# Designing a minibinder against a TGS domain-containing protein

The target was a TGS domain-containing protein from unclassified Chloroflexota.

Target sequence: MFEMIISVQLHTILQRQTPEGLVRAMEVSLSDGCTIADLIAHLGIKLSPDALLIAVNGRVADVHQPLSNGDHINLMPAISGG

Starting minibinder: SPREQLLEYISVPEQRAEFLRDLDVFMGYAKEAIREGERDGDPRLTRLIRRALDAFKADLALADAVEAA

Predicted structure:
């Protein structure tokens, strides 16, 4: 097995507009060995890593963390500056 | 302009309610991660997460202001 299936939930402005409405959840197929940074690039998300909180299976992770098959990823923008 | 996009997103009441629920969950994740980072002694990750938590608090205030308008 050389590909992983990752469940991704996109929050707020990251959600994808489609003819059926906003898509907030999707499954993504990535090569084994990919990291969260690779997922973000695959999704075309342009926000700086500093403007994004990433949770893997309910725990915060950084962009360098490797992904595992079946991981459940939440991406939440952290936009307002203080 | 991500900030303008957020303002447009939360201008819809159903989306604002969803945003507030999600924000509460993610603030919880951030607070737990800070406690773990302080315990594990990783100051760079802790600082990144504190910045995110501060941003979330500001986003919450923004959503409250939109609701009051």
């Amino acid at each position: 097995m050389f590909e992983m299936i990752i469940s991704v939930q996109l929050h707020t402005i990251l959600q994808r507009q489609t003819p059926e409405g906003l898509v907030r959840a999707m499954e993504v197929s990535l090569s084994d060995g990919c990291t969260i940074a690779d997922l973000i690039a695959h999704l075309g998300i342009k926000l700086s890593p500093d403007a994004l909180l990433i949770a893997v299976n309910g725990r915060v992770a950084d962009v360098h963390q490797p992904l595992s098959n079946g991981d459940h990823i939440n991406l939440m923008p952290a936009i307002s500056g203080g | 302009s991500p900030r303008e996009q957020l303002l447009e997103y939360i201008s819809v009441p159903e989306q604002r309610a969803e945003f507030l629920r999600d924000l509460d969950v993610f603030m919880g994740y951030a607070k737990e991660a800070i406690r773990e980072g302080e315990r594990d002694g990783d100051p760079r990750l802790t600082r990144l997460i504190r910045r995110a938590l501060d941003a979330f608090k500001a986003d919450l205030a923004l959503a409250d202001a939109v609701e009051a308008a």

All structures and binding outcomes here were computed, and none was measured.

## 1. F19→V and L23→Q

Grafting F19→V and L23→Q onto the starting binder, the first template, loosened its predicted grip. Both original side chains, on helix 2, had rested against target M76. The shorter valine reached only target T12, and the polar glutamine found no lasting partner. Withdrawing both from the methionine probably left a hydrophobic surface poorly covered.

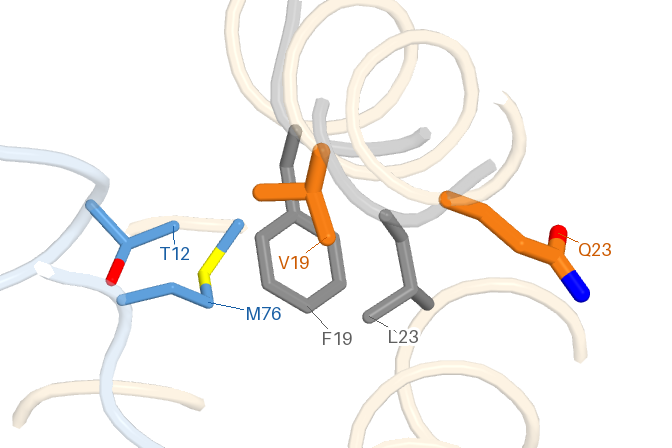
F19→V and L23→Q near target T12 and M76, with old side chains gray, new ones orange and target residues blue. Each close-up shows one of several predicted models, with close polar atoms joined by dashes; the discussion ignores those that don't recur across predictions.

## 2. E36→A and A55→Q

In silico, E36→A with A55→Q lowered the expected affinity. Alanine removed the salt bridge from helix 2 to target R59, while the glutamine on helix 3 merely preserved the contact with target A78. Either the lost charge pair or the larger, polar side chain could have been responsible.

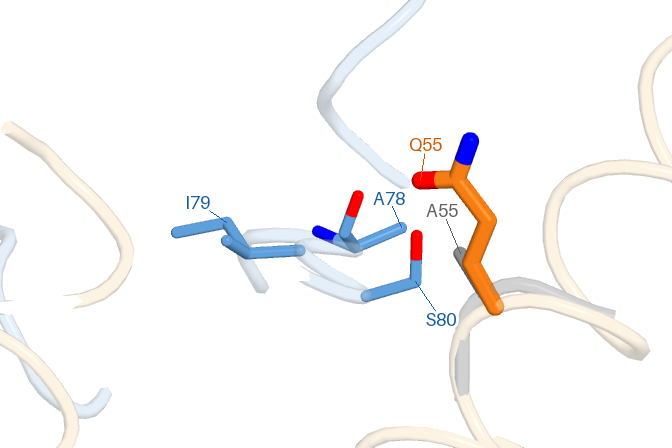
A55→Q beside target A78, I79 and S80.

## 3. F26→K

In a word, the prediction for F26→K was worse, and by a wide margin. From the middle of helix 2, the phenylalanine had spanned target H11, L53, N74 and M76. Lysine retained only M76, and binder D22 lost its hydrogen bond to target H11. A flexible, charged chain was evidently a poor substitute for a broad ring on this largely nonpolar patch.

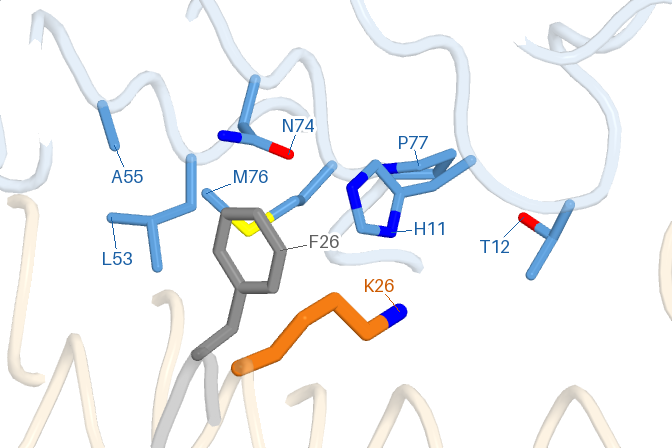
F26→K among target H11, L53, N74 and M76.

## 4. A30→N, A33→N, F56→P and D59→N

According to the prediction, the variant with A30→N, A33→N, F56→P and D59→N bound far worse than the template. In the template, binder A30 and A33 lay by target V60, binder F56 covered target L53, M76 and A78, and binder D59 hydrogen-bonded to target I79 and S80. The variant could not be placed reliably, so its contacts were unknown. Proline may have both removed an anchor and disrupted helix 3, but its effect was not isolated.

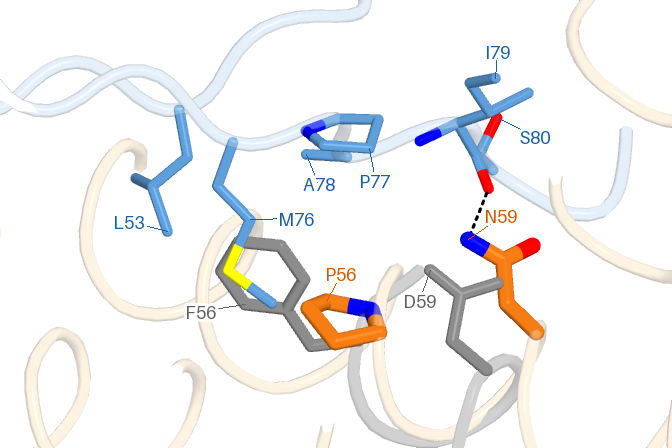
F56→P and D59→N with target L53, M76 and P77 through S80.

## 5. Y9→H and D59→V

For modelled binding, Y9→H with D59→V was very harmful. On helix 1, histidine kept the tyrosine's contact with target T12 but lost the packing and hydrogen bond to target Q15. Valine gave up the aspartate's hydrogen bonds to the backbone of target I79 and S80 and to the serine itself. A carboxylate suits exposed backbone NH groups, whereas valine's side chain cannot accept hydrogen bonds, so this loss plausibly contributed.

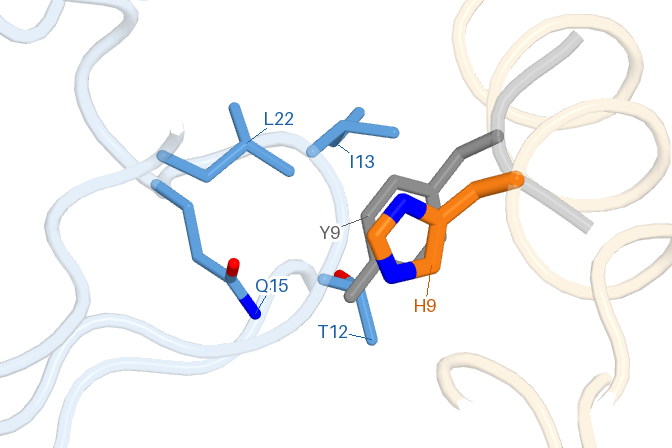
Y9→H near target T12, I13, Q15 and L22.

## 6. A30→W and A55→F

For the variant with A30→W and A55→F, predicted binding deteriorated. Tryptophan turned a marginal approach to target L53 and V60 into packing, and phenylalanine reached beyond target A78 to S80 and G81. However, binder F56 lost its hold on target M76 and A78. The added bulk may have displaced an existing anchor.

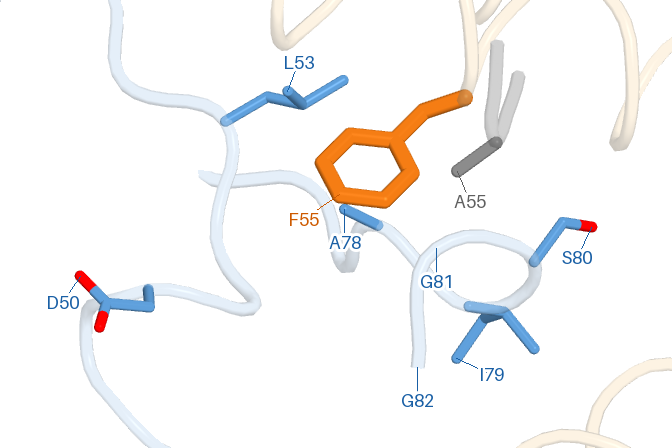
A55→F near target A78, S80 and G81.

## 7. E18→Q and L48→R

Grafting E18→Q and L48→R onto the template improved its predicted grip. Glutamine, on helix 2, exchanged a salt bridge with target R24 for simple packing. On helix 3, where leucine had only grazed target D50, arginine formed salt bridges with target D50 and D62. Matching a positive charge to this acidic patch was the likelier source of the gain, although neither replacement was tested alone. This variant became the template.

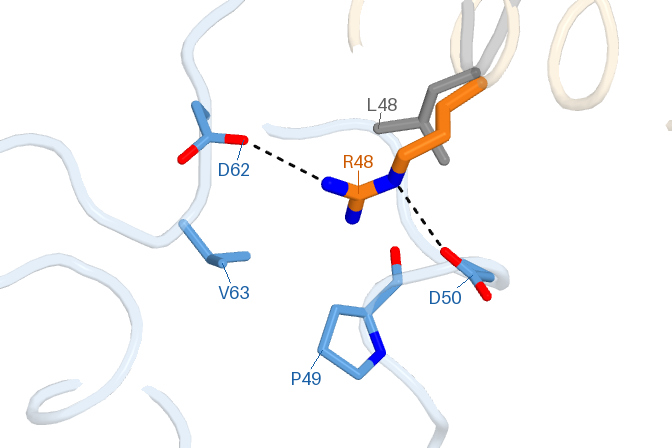
L48→R near target P49, D50, D62 and V63.

## 8. A52→I

In silico, A52→I raised the expected affinity. The alanine on helix 3 had hardly reached target L53 and A78, whereas isoleucine packed against target D50 and L53. The gain came even though binder R48 lost its bridge to target D62, suggesting that the branched hydrophobic side chain filled a useful gap. The replacement was carried forward into the template.

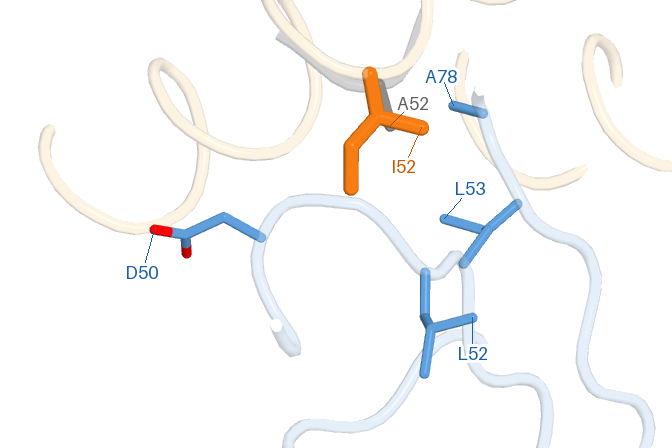
A52→I among target D50, L52, L53 and A78.

## 9. A33→I and A55→L

Put in a word, the forecast for A33→I with A55→L was worse. The larger side chains met only the partners the alanines already had, target V60 and A78 respectively. Meanwhile, binder P2, E36 and A58 lost contacts with target L47, R59 and S80. These sites may already have been snug, so that extra volume shifted the helices.

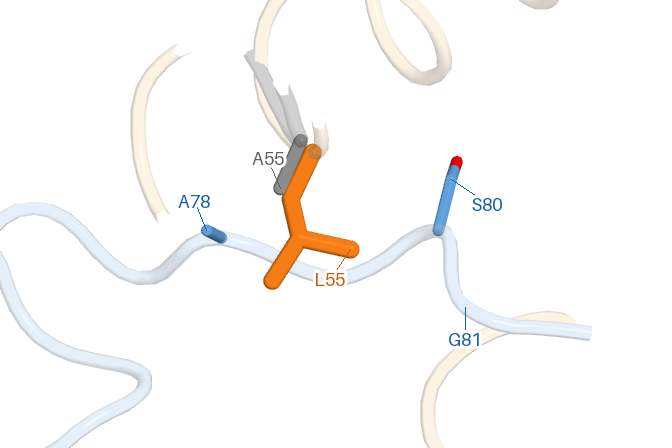
A55→L beside target A78, S80 and G81.

## 10. Q5→E and E36→N

According to the prediction, the variant with Q5→E and E36→N bound about as well as the template, which was retained. Glutamate, similar in shape to glutamine, still lay against target I13. Asparagine lost the salt bridge to target R59. That bridge therefore appeared dispensable, which cast suspicion on A55→Q in variant 2.

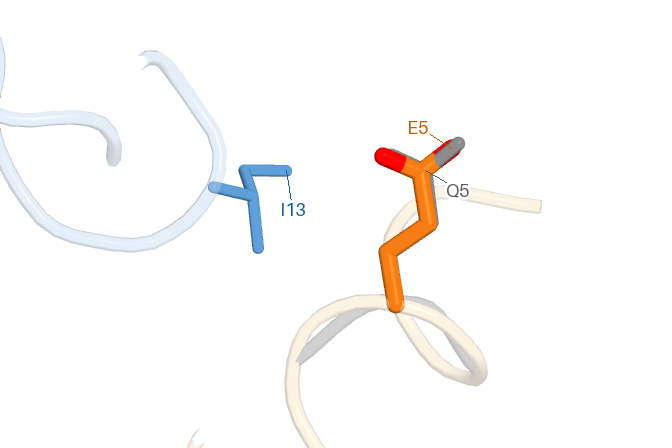
Q5→E beside target I13.

## 11. F26→A

For computed binding, F26→A was harmful. Like lysine, alanine kept target M76 but lost H11, L53 and N74. Binder D22 and Y29 picked up packing on target H11 and L53 without making good the deficit. Because an uncharged replacement also fell short, the ring itself seemed to matter.

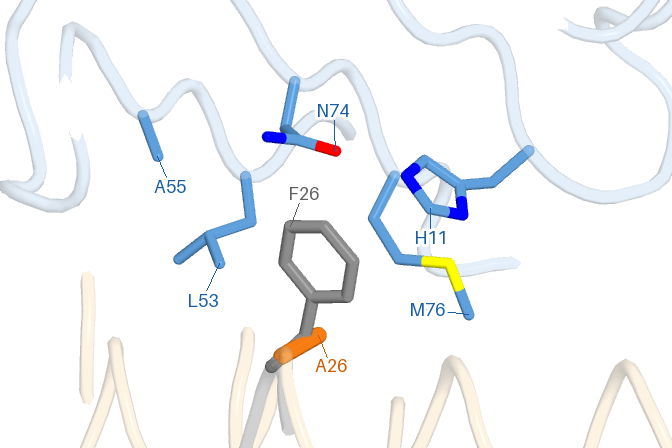
F26→A among target H11, L53, A55, N74 and M76.

## 12. Q5→Y, Y9→E, Y29→E and I49→K

For the variant with Q5→Y, Y9→E, Y29→E and I49→K, predicted binding deteriorated sharply. The new tyrosine still met target I13, and lysine still met target V60. Binder E9 kept target T12 but lost L22 and the hydrogen bond to Q15, while binder E29 largely lost the ring's packing on target A55 and G58. Putting charges where aromatic or aliphatic groups had lain probably hurt, although the blame could not be divided.

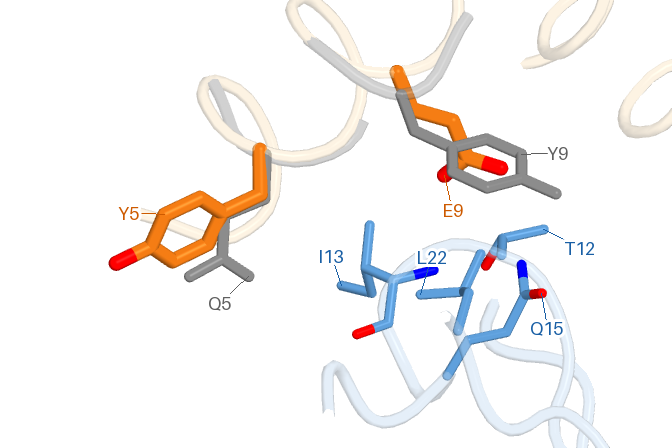
Q5→Y and Y9→E near target T12, I13, Q15 and L22.

## 13. P2→L and F56→W

Grafting P2→L and F56→W onto the template loosened its modelled grip. Leucine, at the start of helix 1, kept target L47 but lost I79. Tryptophan preserved packing on target L53, M76 and A78 and added a hydrogen bond to the backbone of target P77. With one contact lost and others gained, the cause of the decline remained unclear.

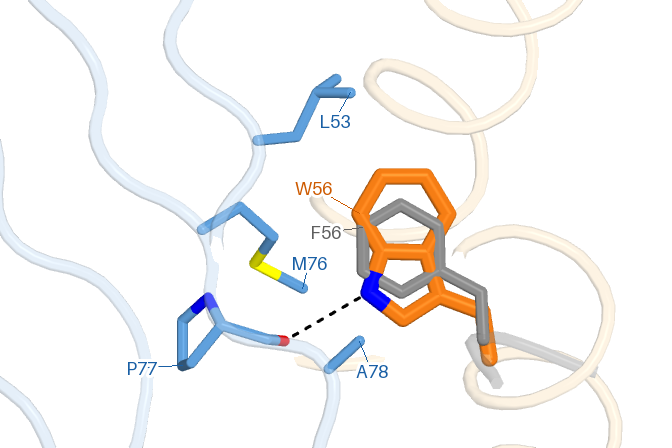
F56→W among target L53, M76, P77 and A78.

## 14. L6→A and A33→E

In silico, L6→A with A33→E lowered the expected affinity. Alanine still touched target I79, and glutamate added a salt bridge to target R59 while staying against V60. However, binder P2, A55 and A58 lost contact with target I79, A78 and S80. The smaller side chain may have supported this loop less well, or glutamate may have fitted poorly beside the valine.

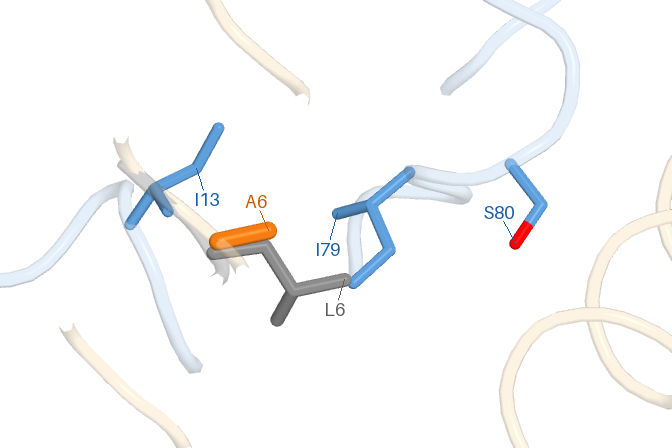
L6→A near target I13, I79 and S80.

## 15. Y9→F, F19→L, L45→Y and A58→N

In a word, the prediction for Y9→F, F19→L, L45→Y and A58→N together was better. Phenylalanine gave up the hydrogen bond to target Q15 and the contact with L22, but packed on target T12 and Q15. Leucine kept target T12 and released M76, which binder L23 still covered, unlike in variant 1. The new tyrosine only brushed target V60. Asparagine added a hydrogen bond to the backbone of target S80, where alanine had simply packed. That bond was a plausible contributor, though not isolated. All four replacements entered the template.

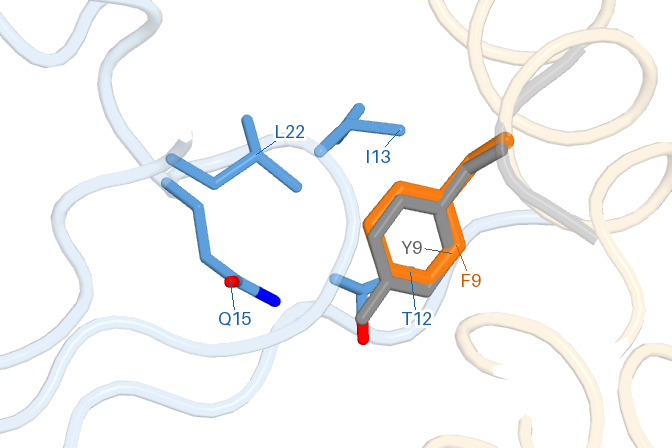
Y9→F near target T12, I13, Q15 and L22.

## 16. L62→I

According to the prediction, the L62→I variant bound essentially no differently from the template, which was kept. Both isomers, late in helix 3, made only glancing contact with target S80, so their shapes probably mattered little.

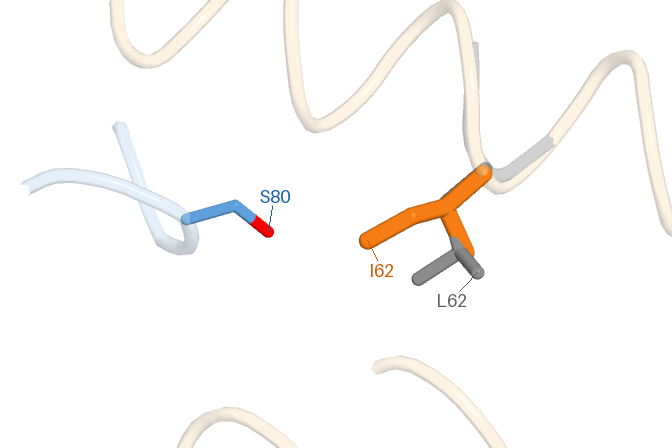
L62→I near target S80.

## What the predictions favored

Variant 15 was the best design, with a confidently modelled interface and far better predicted binding than the start. It carried Y9→F, E18→Q, F19→L, L45→Y, L48→R, A52→I and A58→N.

Final minibinder: SPREQLLEFISVPEQRAQLLRDLDVFMGYAKEAIREGERDGDPRYTRRIRRILDAFKNDLALADAVEAA

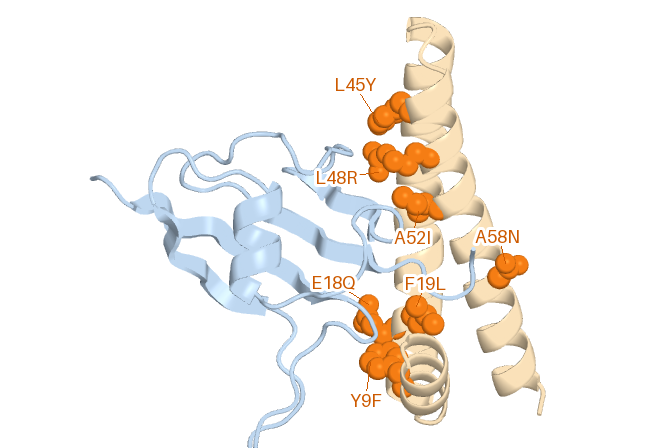
The final complex, with the target pale blue, the binder pale orange and side chains that differ from the start as orange spheres.

The predictions favored hydrophobic cover over target L53 and M76. The clearest single-replacement evidence supported phenylalanine at binder position 26 and isoleucine at 52, and binder L23 and F56 completed this core. Around it, the best design kept aromatic rings at binder position 9, against target T12 and Q15, and at 29, against target A55 and G58.

At the edges, the models favored hydrogen-bonding side chains, with binder N58 and D59 engaging the backbone of the target's I79–S80 loop and binder D22 engaging target H11 and R24. Arginine at binder position 48 accompanied a gain, although its salt bridges did not persist in the final model.

Every variant that enlarged binder A30, A33 or A55 fared worse, though always with other replacements present. The predictions thus favored keeping these positions small, and avoiding charges in place of interface rings, proline within helix 3, and new contacts gained at the expense of the core.